A surface that mixes positive charge with exposed hydrophobic side chains poses an awkward problem: a binder has to cover the nonpolar patches without burying charges that have no partner. The site here, on the ribonuclease P protein component from Varibaculum, was of that kind, with arginines and lysine lying among phenylalanines, valines and leucine. The binder was a nanobody (VHH). All structures and binding outcomes described here were computed, and none was measured.

Target sequence: MLPQANRLKKSADFSQVFRRGNSAGNQLMVVHHLPDQLGTAEPLVGFVVPKRNLPRAVDRNRIKRQLRALSAGRIQKFGSGSITVVRALGKAKNASYPQLGAALDQALARAQAKGKK

Starting nanobody: EVQLVESGGGLVQPGRSLTLSCAASGFTVKYLYMGWYRQAPGKQRELVAAIEIDGIKYADSVKGRFTISRDNAKNSIYLQMNSLRPEDTALYYCARDDDEYYEDGETVWGQGTQVTVSS

Predicted starting complex, target first:
């Protein structure tokens, strides 16, 4: 369960991450990551599970719960002051929990590497 | 700053071809839902073609004649328009559509490029 203190909720923050964030993806998801927005505050993580990729609500709700749980266990990896959006792709509905975790780790690390150069 | 700049429009005869280009700055097109839209005089703006990381969609009226593509190195999307008809005459816009991604999502529009198909 991702704590409320770590949840990205504001539309403006989603917009900033899509506009200014570093992005990386794989077959299961895309991570958009924007470091250093909140100083030393807790990282915020938001989730997008688009209907056009995942038309069934049962799949969208399950994938969102899984990604929240995976992110909670990895919250230190996101970095203080960051805002991140994790966006599921269609193949995520068929992925196991460990596969989603590995994909999240890979995409987050790749997005962070782009910001550091 | 976020910008979309269209180019490649013009006046052409029916049956001919044009390629529209859309260069994006301030964000990466590869990972987002990008589209070409058009608006003819007196009509509402309509989707022509859209591209995302793992999918492409076309309006029925252009399917088989138009091809959308993306060049990630140039951070650009393109619309190849073949077998143009007078009905394709419109102002063509490139857009990034965030509405599916979050509530109150914005659409970022370019300025548009005019395509006129006439004898």
């Amino acid at each position: 369960m991702l704590p409320q203190a770590n949840r990205l909720k504001k539309s403006a923050d989603f917009s900033q991450v899509f506009r200014r964030g570093n992005s990386a993806g794989n077959q299961l998801m895309v991570v958009h990551h924007l470091p250093d927005q909140l100083g030393t505050a807790e990282p915020l993580v938001g989730f997008v599970v688009p209907k056009r990729n995942l038309p069934r609500a049962v799949d969208r709700n399950r994938i969102k719960r899984q990604l929240r749980a995976l992110s909670a266990g990895r919250i230190q990896k996101f970095g203080s002051g960051s805002i991140t959006v994790v966006r599921a792709l269609g193949k995520a509905k068929n992925a196991s929990y460990p596969q989603l975790g590995a994909a999240l780790d890979q995409a987050l690390a790749r997005a962070q590497a782009k910001g550091k150069k | 700053e976020v910008q979309l700049v269209e180019s490649g429009g013009g006046l052409v005869q029916p049956g001919r071809s044009l390629t529209l280009s859309c260069a994006a700055s301030g964000f990466t097109v590869k990972y987002l839902y990008m589209g070409w839209y058009r608006q003819a005089p007196g009509k509402q703006r309509e989707l022509v073609a859209a591209i995302e990381i793992d999918g492409i969609k076309y309006a029925d009226s252009v399917k088989g004649r138009f091809t959308i593509s993306r060049d990630n190195a140039k951070n650009s999307i393109y619309l190849q328009m073949n077998s143009l008809r007078p009905e394709d005459t419109a102002l063509y816009y490139c857009a990034r559509d965030d509405d599916e991604y979050y509530e109150d999502g914005e659409t970022v529009w370019g300025q548009g490029t005019q395509v006129t198909v006439s004898s």

Residues were numbered sequentially along each chain, not by an antibody scheme. Every mutation was in the nanobody, and each variant was made from the running best and compared with it.

## Variant 1: D104G

D104 lay in CDR3, and its contacts were unknown because the starting design could not be placed reliably on the target. Replacing it with glycine gave a predicted gain, and this variant became the running best. G104 made no consistent target contact, so the benefit was probably indirect, perhaps from a freer backbone or the removal of a charge.

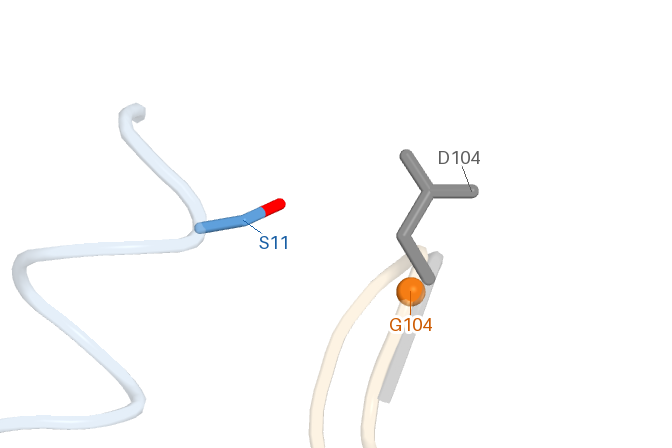
D104G with target S11, showing the old side chain in gray, the new residue in orange and the target in blue. Here and below, any dashes link polar atoms that lie close in one sampled model; the text follows the consensus of the predictions, so the two can differ.

## Variant 2: E100A

E100 in CDR3 lay against target P50, K51 and R52, hydrogen-bonded to the backbone of K51 and R52, and formed a salt bridge with R52. Alanine brought a predicted gain and joined D104G in the running best.

A100 made a backbone hydrogen bond to target R52, which now paired with binder E52. Binder D54 gained contact with target N53 and binder D98 with target F18, while binder Y102 lost its contact with target S11. The glutamate may have competed for an arginine that served the interface better when paired with CDR2.

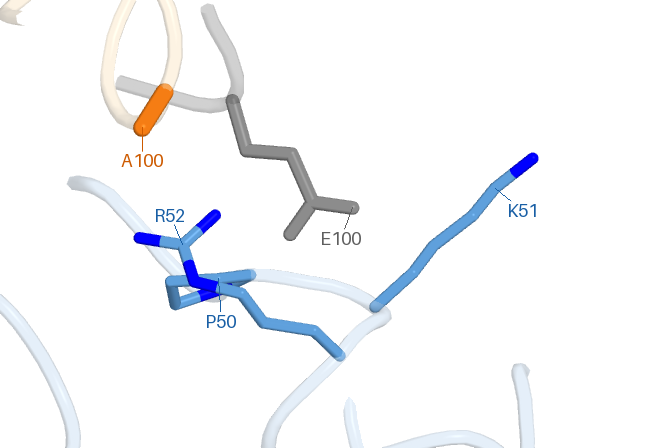
E100A beside target P50, K51 and R52.

## Variant 3: E52Q

Binder E52 in CDR2 rested against target R52, formed salt bridges with target R52 and R87, and hydrogen-bonded to target N53. Glutamine caused a large predicted loss. No reliable complex emerged, and since glutamine keeps roughly the same shape, the missing charge was the likely cause.

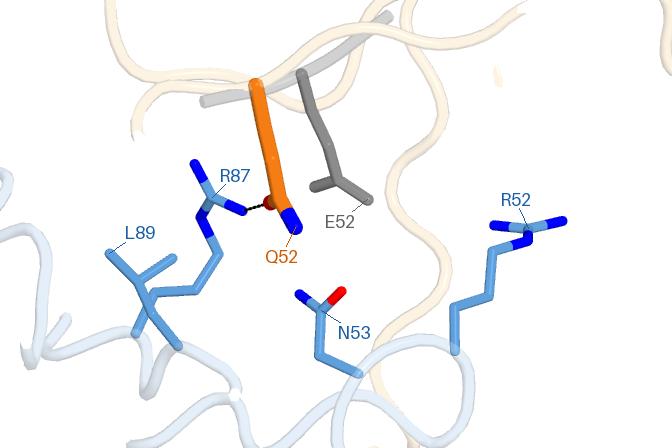
E52Q with target R52, N53, R87 and L89.

## Variant 4: Y102A

The ring of Y102 in CDR3 covered F14, S15 and F18 on a target helix. A large predicted loss followed its truncation to alanine. The nanobody no longer had a well-defined position, plausibly because a methyl group could not cover the phenylalanines.

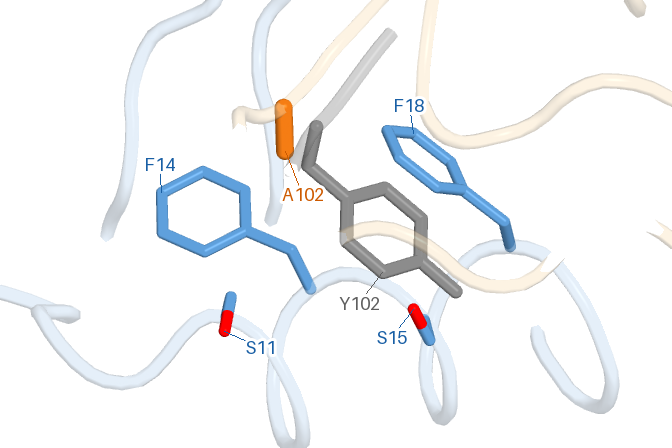
Y102A facing target S11, F14, S15 and F18.

## Variant 5: Y33Q

Y33 in CDR1 lay against target R52. With glutamine in its place, the result was a large predicted loss and an uncertain binding mode. An aromatic ring offers arginine a broad, flat surface, which a flexible amide probably could not supply.

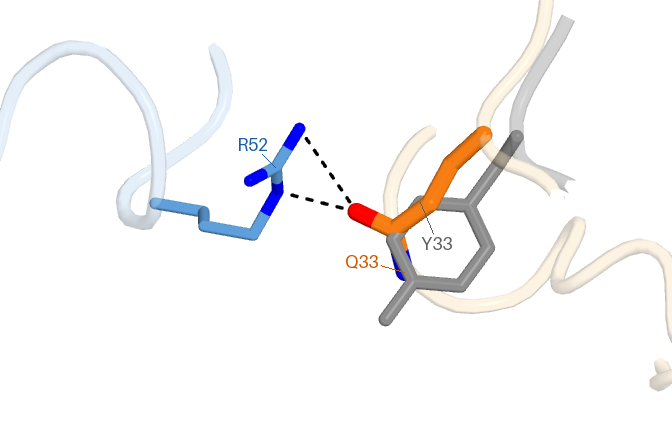
Y33Q next to target R52.

## Variant 6: E52D

This mutation shortened binder E52, the partner of target R52, N53 and R87, while keeping its charge. It produced a predicted loss, though a milder one than glutamine had. D52 only grazed the target arginines, suggesting that the carboxylate also needed the reach of glutamate.

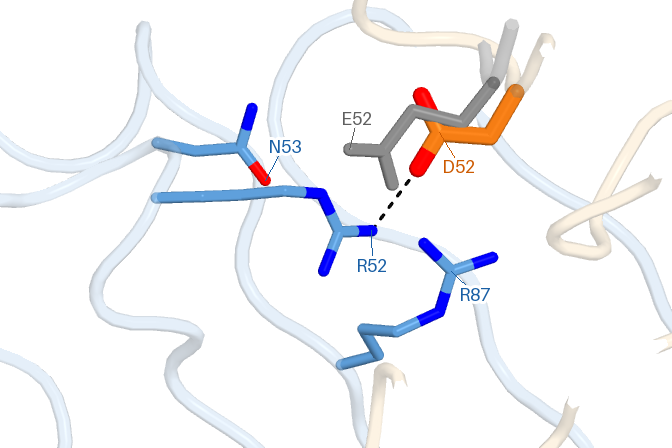
E52D with target R52, N53 and R87.

## Variant 7: Y33D

Aspartate replaced the CDR1 tyrosine that leaned on target R52. The predicted loss was large. D33 formed a salt bridge with target R87, and the nanobody shifted, bringing its K57 against target R52. Binder Y31 lost its backbone hydrogen bond to target R87, and binder D54 no longer rested on target N53 and L89. The new ion pair apparently did not compensate for the ring and the displaced contacts.

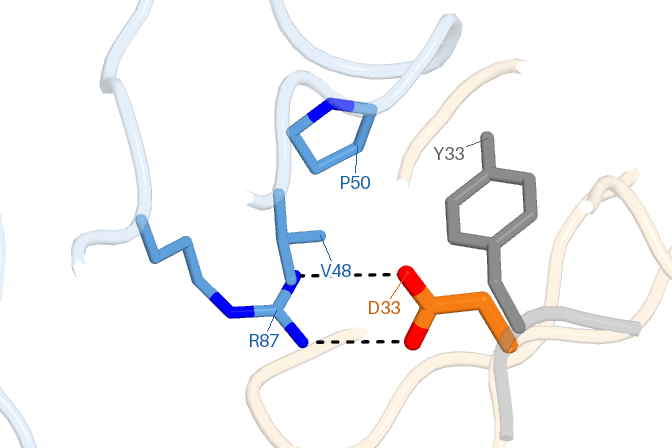
Y33D with target V48, P50 and R87, the old binder superimposed on the new pose.

## Variant 8: Y101W

Y101 in CDR3 sat among target F18, V48, R52 and R87 and hydrogen-bonded to R87. Tryptophan led to a large predicted loss, leaving no dependable model of the complex. The indole is bulkier and lacks the hydroxyl, so it may have spoiled both the fit and the hydrogen bond.

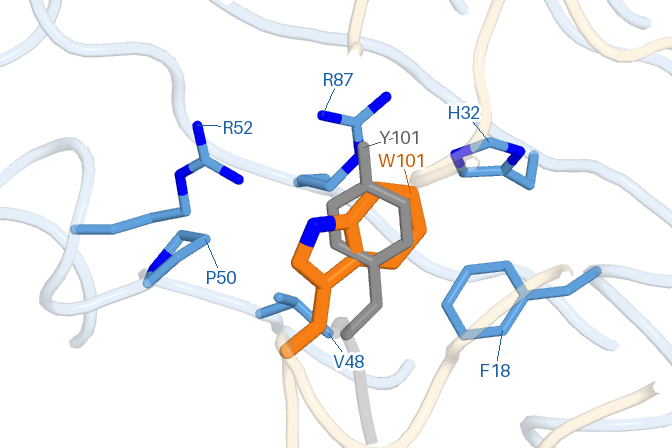
Y101W among target F18, H32, V48, P50, R52 and R87.

## Variant 9: E52L

Leucine was placed where binder E52 had engaged target R52, N53 and R87. This gave a large predicted loss, and the nanobody could not be positioned with confidence. A hydrocarbon side chain can neither pair with arginine nor form hydrogen bonds, which presumably made it a poor match here.

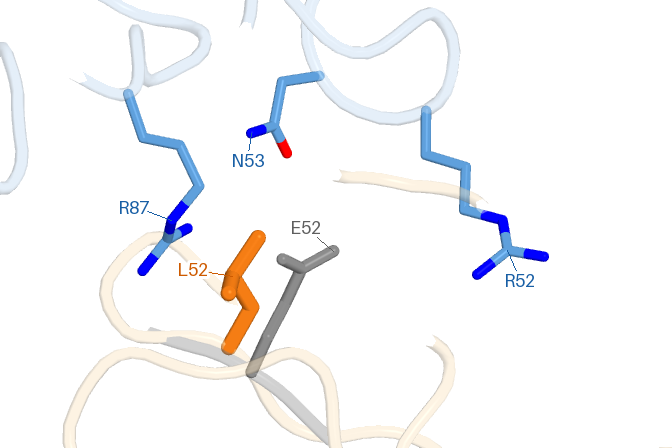
E52L near target R52, N53 and R87.

## Variant 10: D54T

D54 in CDR2 touched target N53 and L89, hydrogen-bonding to N53 and to the backbone of target G90. Mutation to threonine ended in a large predicted loss, with no settled binding mode. A neutral, branched side chain probably could not reproduce the hydrogen bonds of the carboxylate.

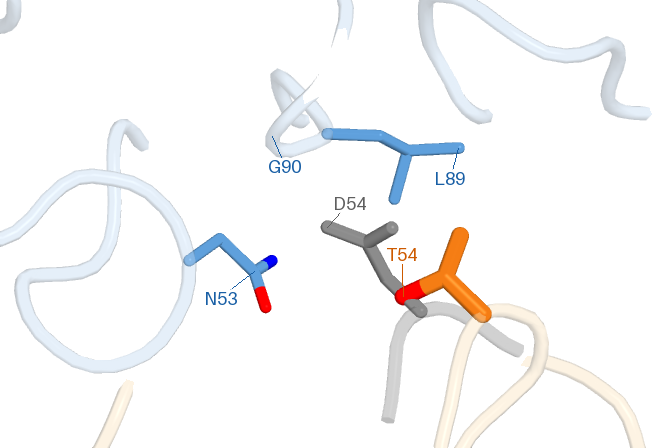
D54T beside target N53, L89 and G90.

## Variant 11: E103L

E103 in CDR3 was linked to target S11 by a backbone hydrogen bond. The leucine variant showed a large predicted loss and had no reliable placement. A backbone contact alone did not explain this sensitivity to the side chain, although a change in loop conformation was possible.

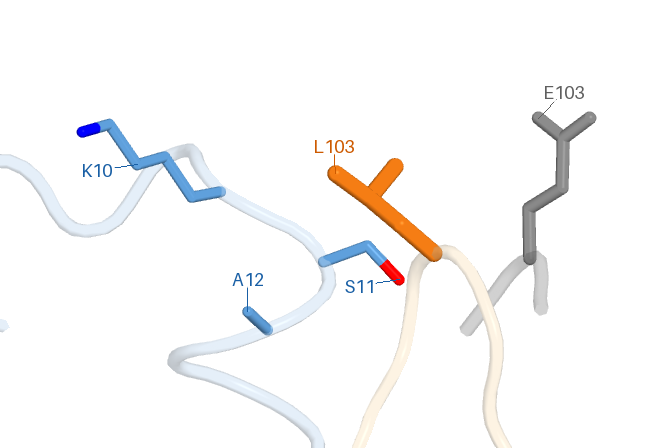
E103L with target K10, S11 and A12, the variant superimposed on the earlier design's pose.

## Variant 12: Y102W

Here a bigger aromatic replaced binder Y102, which lay over target F14, S15 and F18. The outcome was a large predicted loss. W102 kept those contacts and also touched and hydrogen-bonded to target S11. However, binder E103 lost its backbone bond to S11, and binder Y101 lost contact with target R52. The larger ring seemed to fit only at its neighbours' expense.

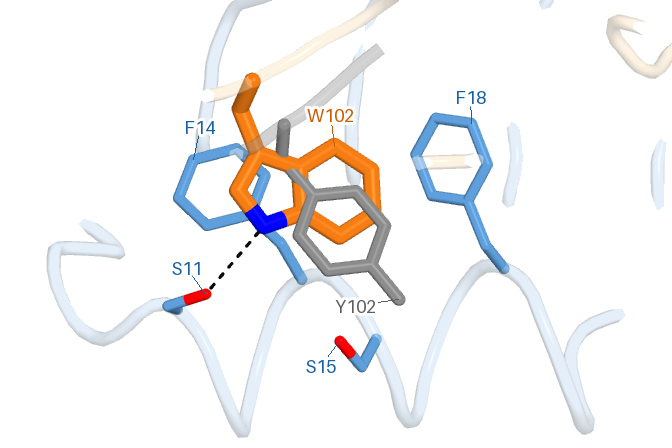
Y102W facing target S11, F14, S15 and F18.

## Variant 13: L32A

L32 in CDR1 made hydrophobic contact with target F18. Trimming it to alanine caused a large predicted loss. A32 had no persistent target contact, and target R52 lost both its salt bridge with binder E52 and its contact with binder Y101. The leucine may therefore have braced nearby residues as well as covering F18.

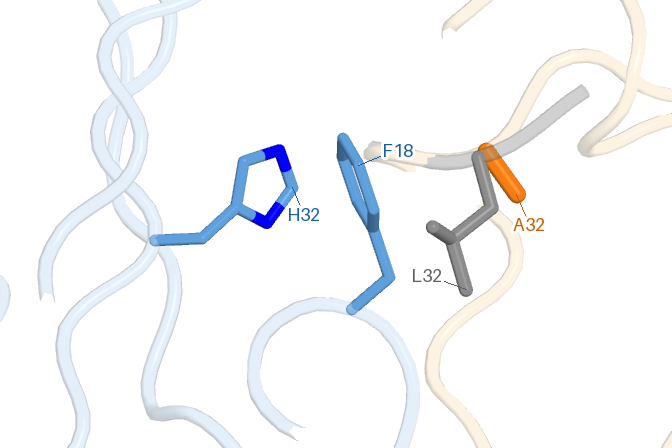
L32A with target F18 and H32.

## Variant 14: E52R

This mutation reversed the charge of binder E52, which had paired with target R52 and R87 and bonded to target N53. A large predicted loss resulted, and no trustworthy complex was obtained. Repulsion from the target arginines probably added to the cost of removing the acid.

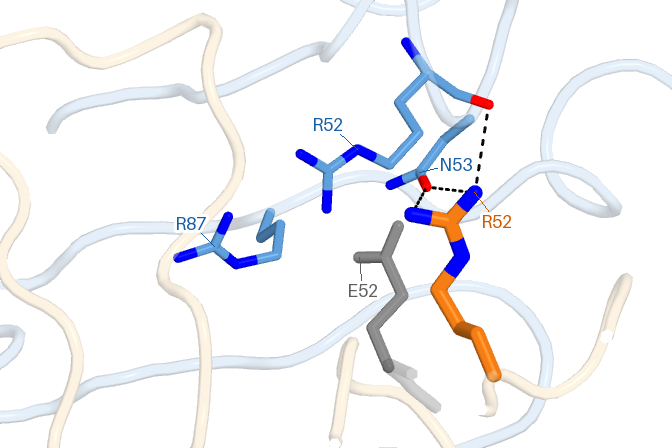
E52R in the binder, with target R52, N53 and R87.

## Variant 15: D54Y

Tyrosine took the place of binder D54, next to target N53, L89 and G90. It brought a large predicted loss and left the nanobody's position unresolved. The ring was probably unable to make the close polar contacts of aspartate, and it may have crowded the site.

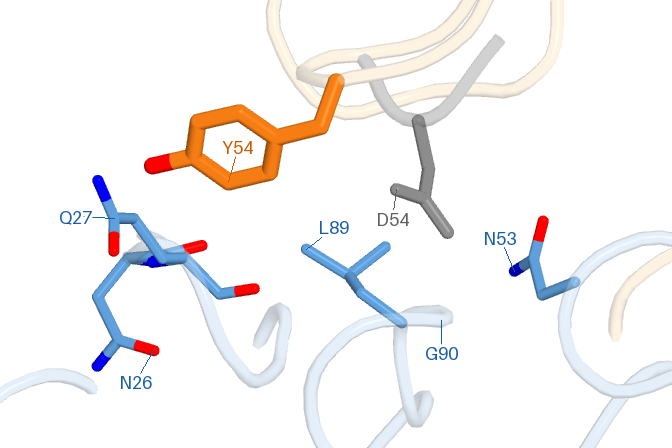
D54Y among target N26, Q27, N53, L89 and G90.

## Variant 16: I53L

I53 in CDR2 rested on target L89. Its isomer leucine gave a predicted gain and was carried forward with D104G/E100A as the running best. L53 only brushed target N26, V30 and L89, and binder E52 lost its salt bridge with target R87. These contacts did not account for the gain, though moving the branch point away from the backbone may have eased the loop.

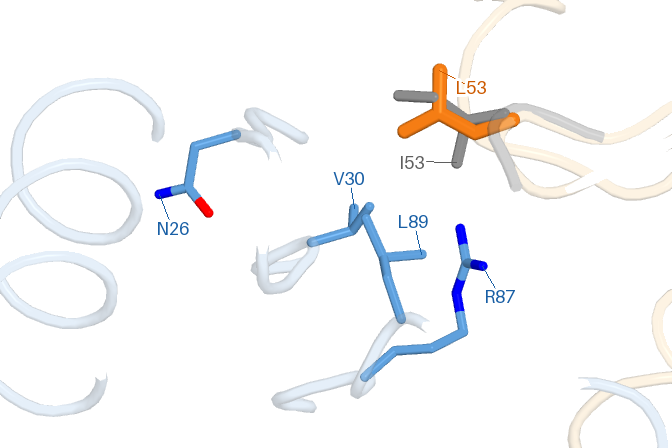
I53L with target N26, V30, R87 and L89.

## Variant 17: D54N

In the new running best, binder D54 still touched target N53 and L89 and hydrogen-bonded to N53 and the G90 backbone. Asparagine produced a large predicted loss, without a reliable complex. Since the size hardly changed, the position seemed to need the charge or the hydrogen-bond acceptors of a carboxylate.

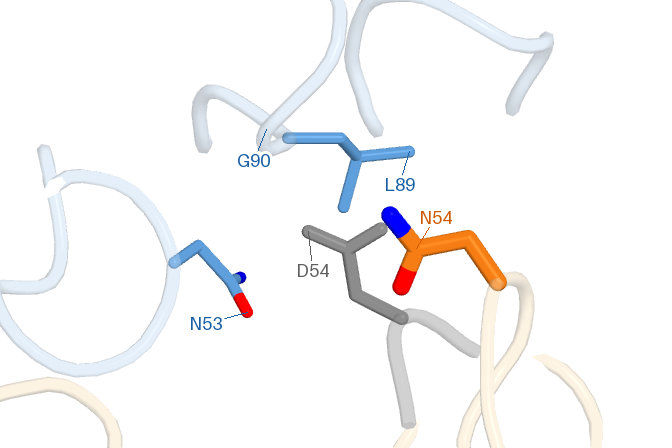
D54N next to target N53, L89 and G90.

## Variant 18: D54E

Glutamate lengthened the binder acid that met target N53, L89 and G90. The result was a predicted loss, smaller than those of the neutral replacements. E54 kept the same contacts, but binder Y101 lost its hydrogen bond to target R87. Accommodating the extra methylene may have disturbed the interface farther away.

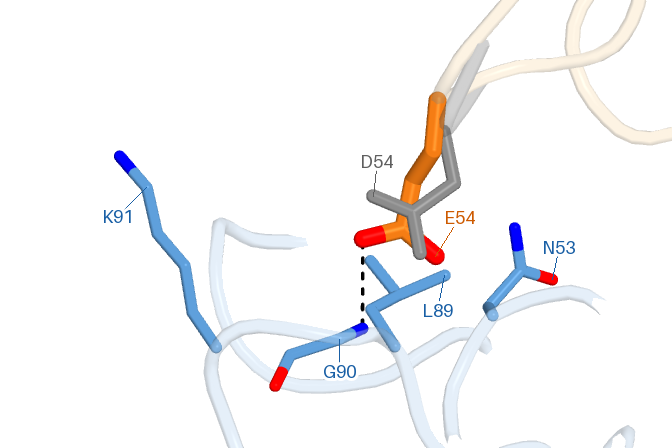
D54E with target N53, L89, G90 and K91.

## The final design

The best design overall was variant 16, D104G/E100A/I53L. It represented a large predicted gain over the start, and its interface was modelled with moderate confidence.

Final nanobody: EVQLVESGGGLVQPGRSLTLSCAASGFTVKYLYMGWYRQAPGKQRELVAAIELDGIKYADSVKGRFTISRDNAKNSIYLQMNSLRPEDTALYYCARDDDAYYEGGETVWGQGTQVTVSS

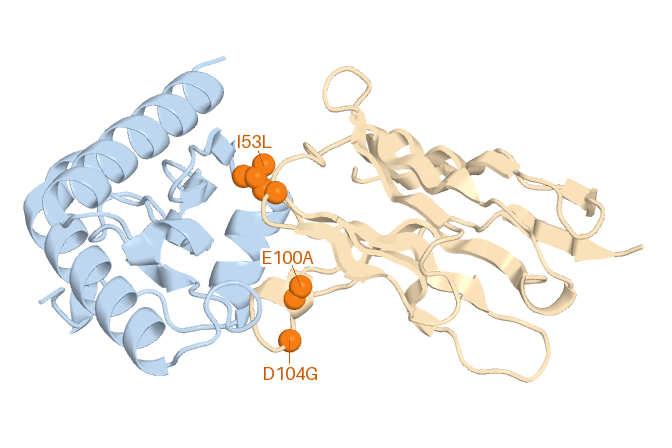
The whole final complex, with the target in pale blue, the binder in pale orange and the side chains that differ from the start as orange spheres.

## What the predictions favored

On the hydrophobic patch around target F14, F18 and V48, the predictions favored close-fitting nonpolar and aromatic side chains: binder L32, Y101 and Y102. Size appeared to matter in both directions, since alanine at 32 or 102 and tryptophan at 101 or 102 all gave large predicted losses.

Around target R52 and N53, they favored tyrosine at binder position 33 and acids of particular lengths, glutamate at 52 and aspartate at 54. Exchanging one acid for the other was costly, and removing the negative charge was more so. The final model also had binder Y31 against target S23, A24 and V30, binder D98 against target F18, and binder E106 paired with target R19, though these positions were never varied.

In the supporting positions of the binder, the predictions preferred G104, A100 and L53, and E103 over leucine. They did not reward negative charge everywhere on this basic target: removing acids at 100 and 104 helped, while adding one at 33 hurt. The changes to avoid were those that stripped or enlarged the well-fitted rings, altered the CDR2 acids, or gained a local contact by displacing others.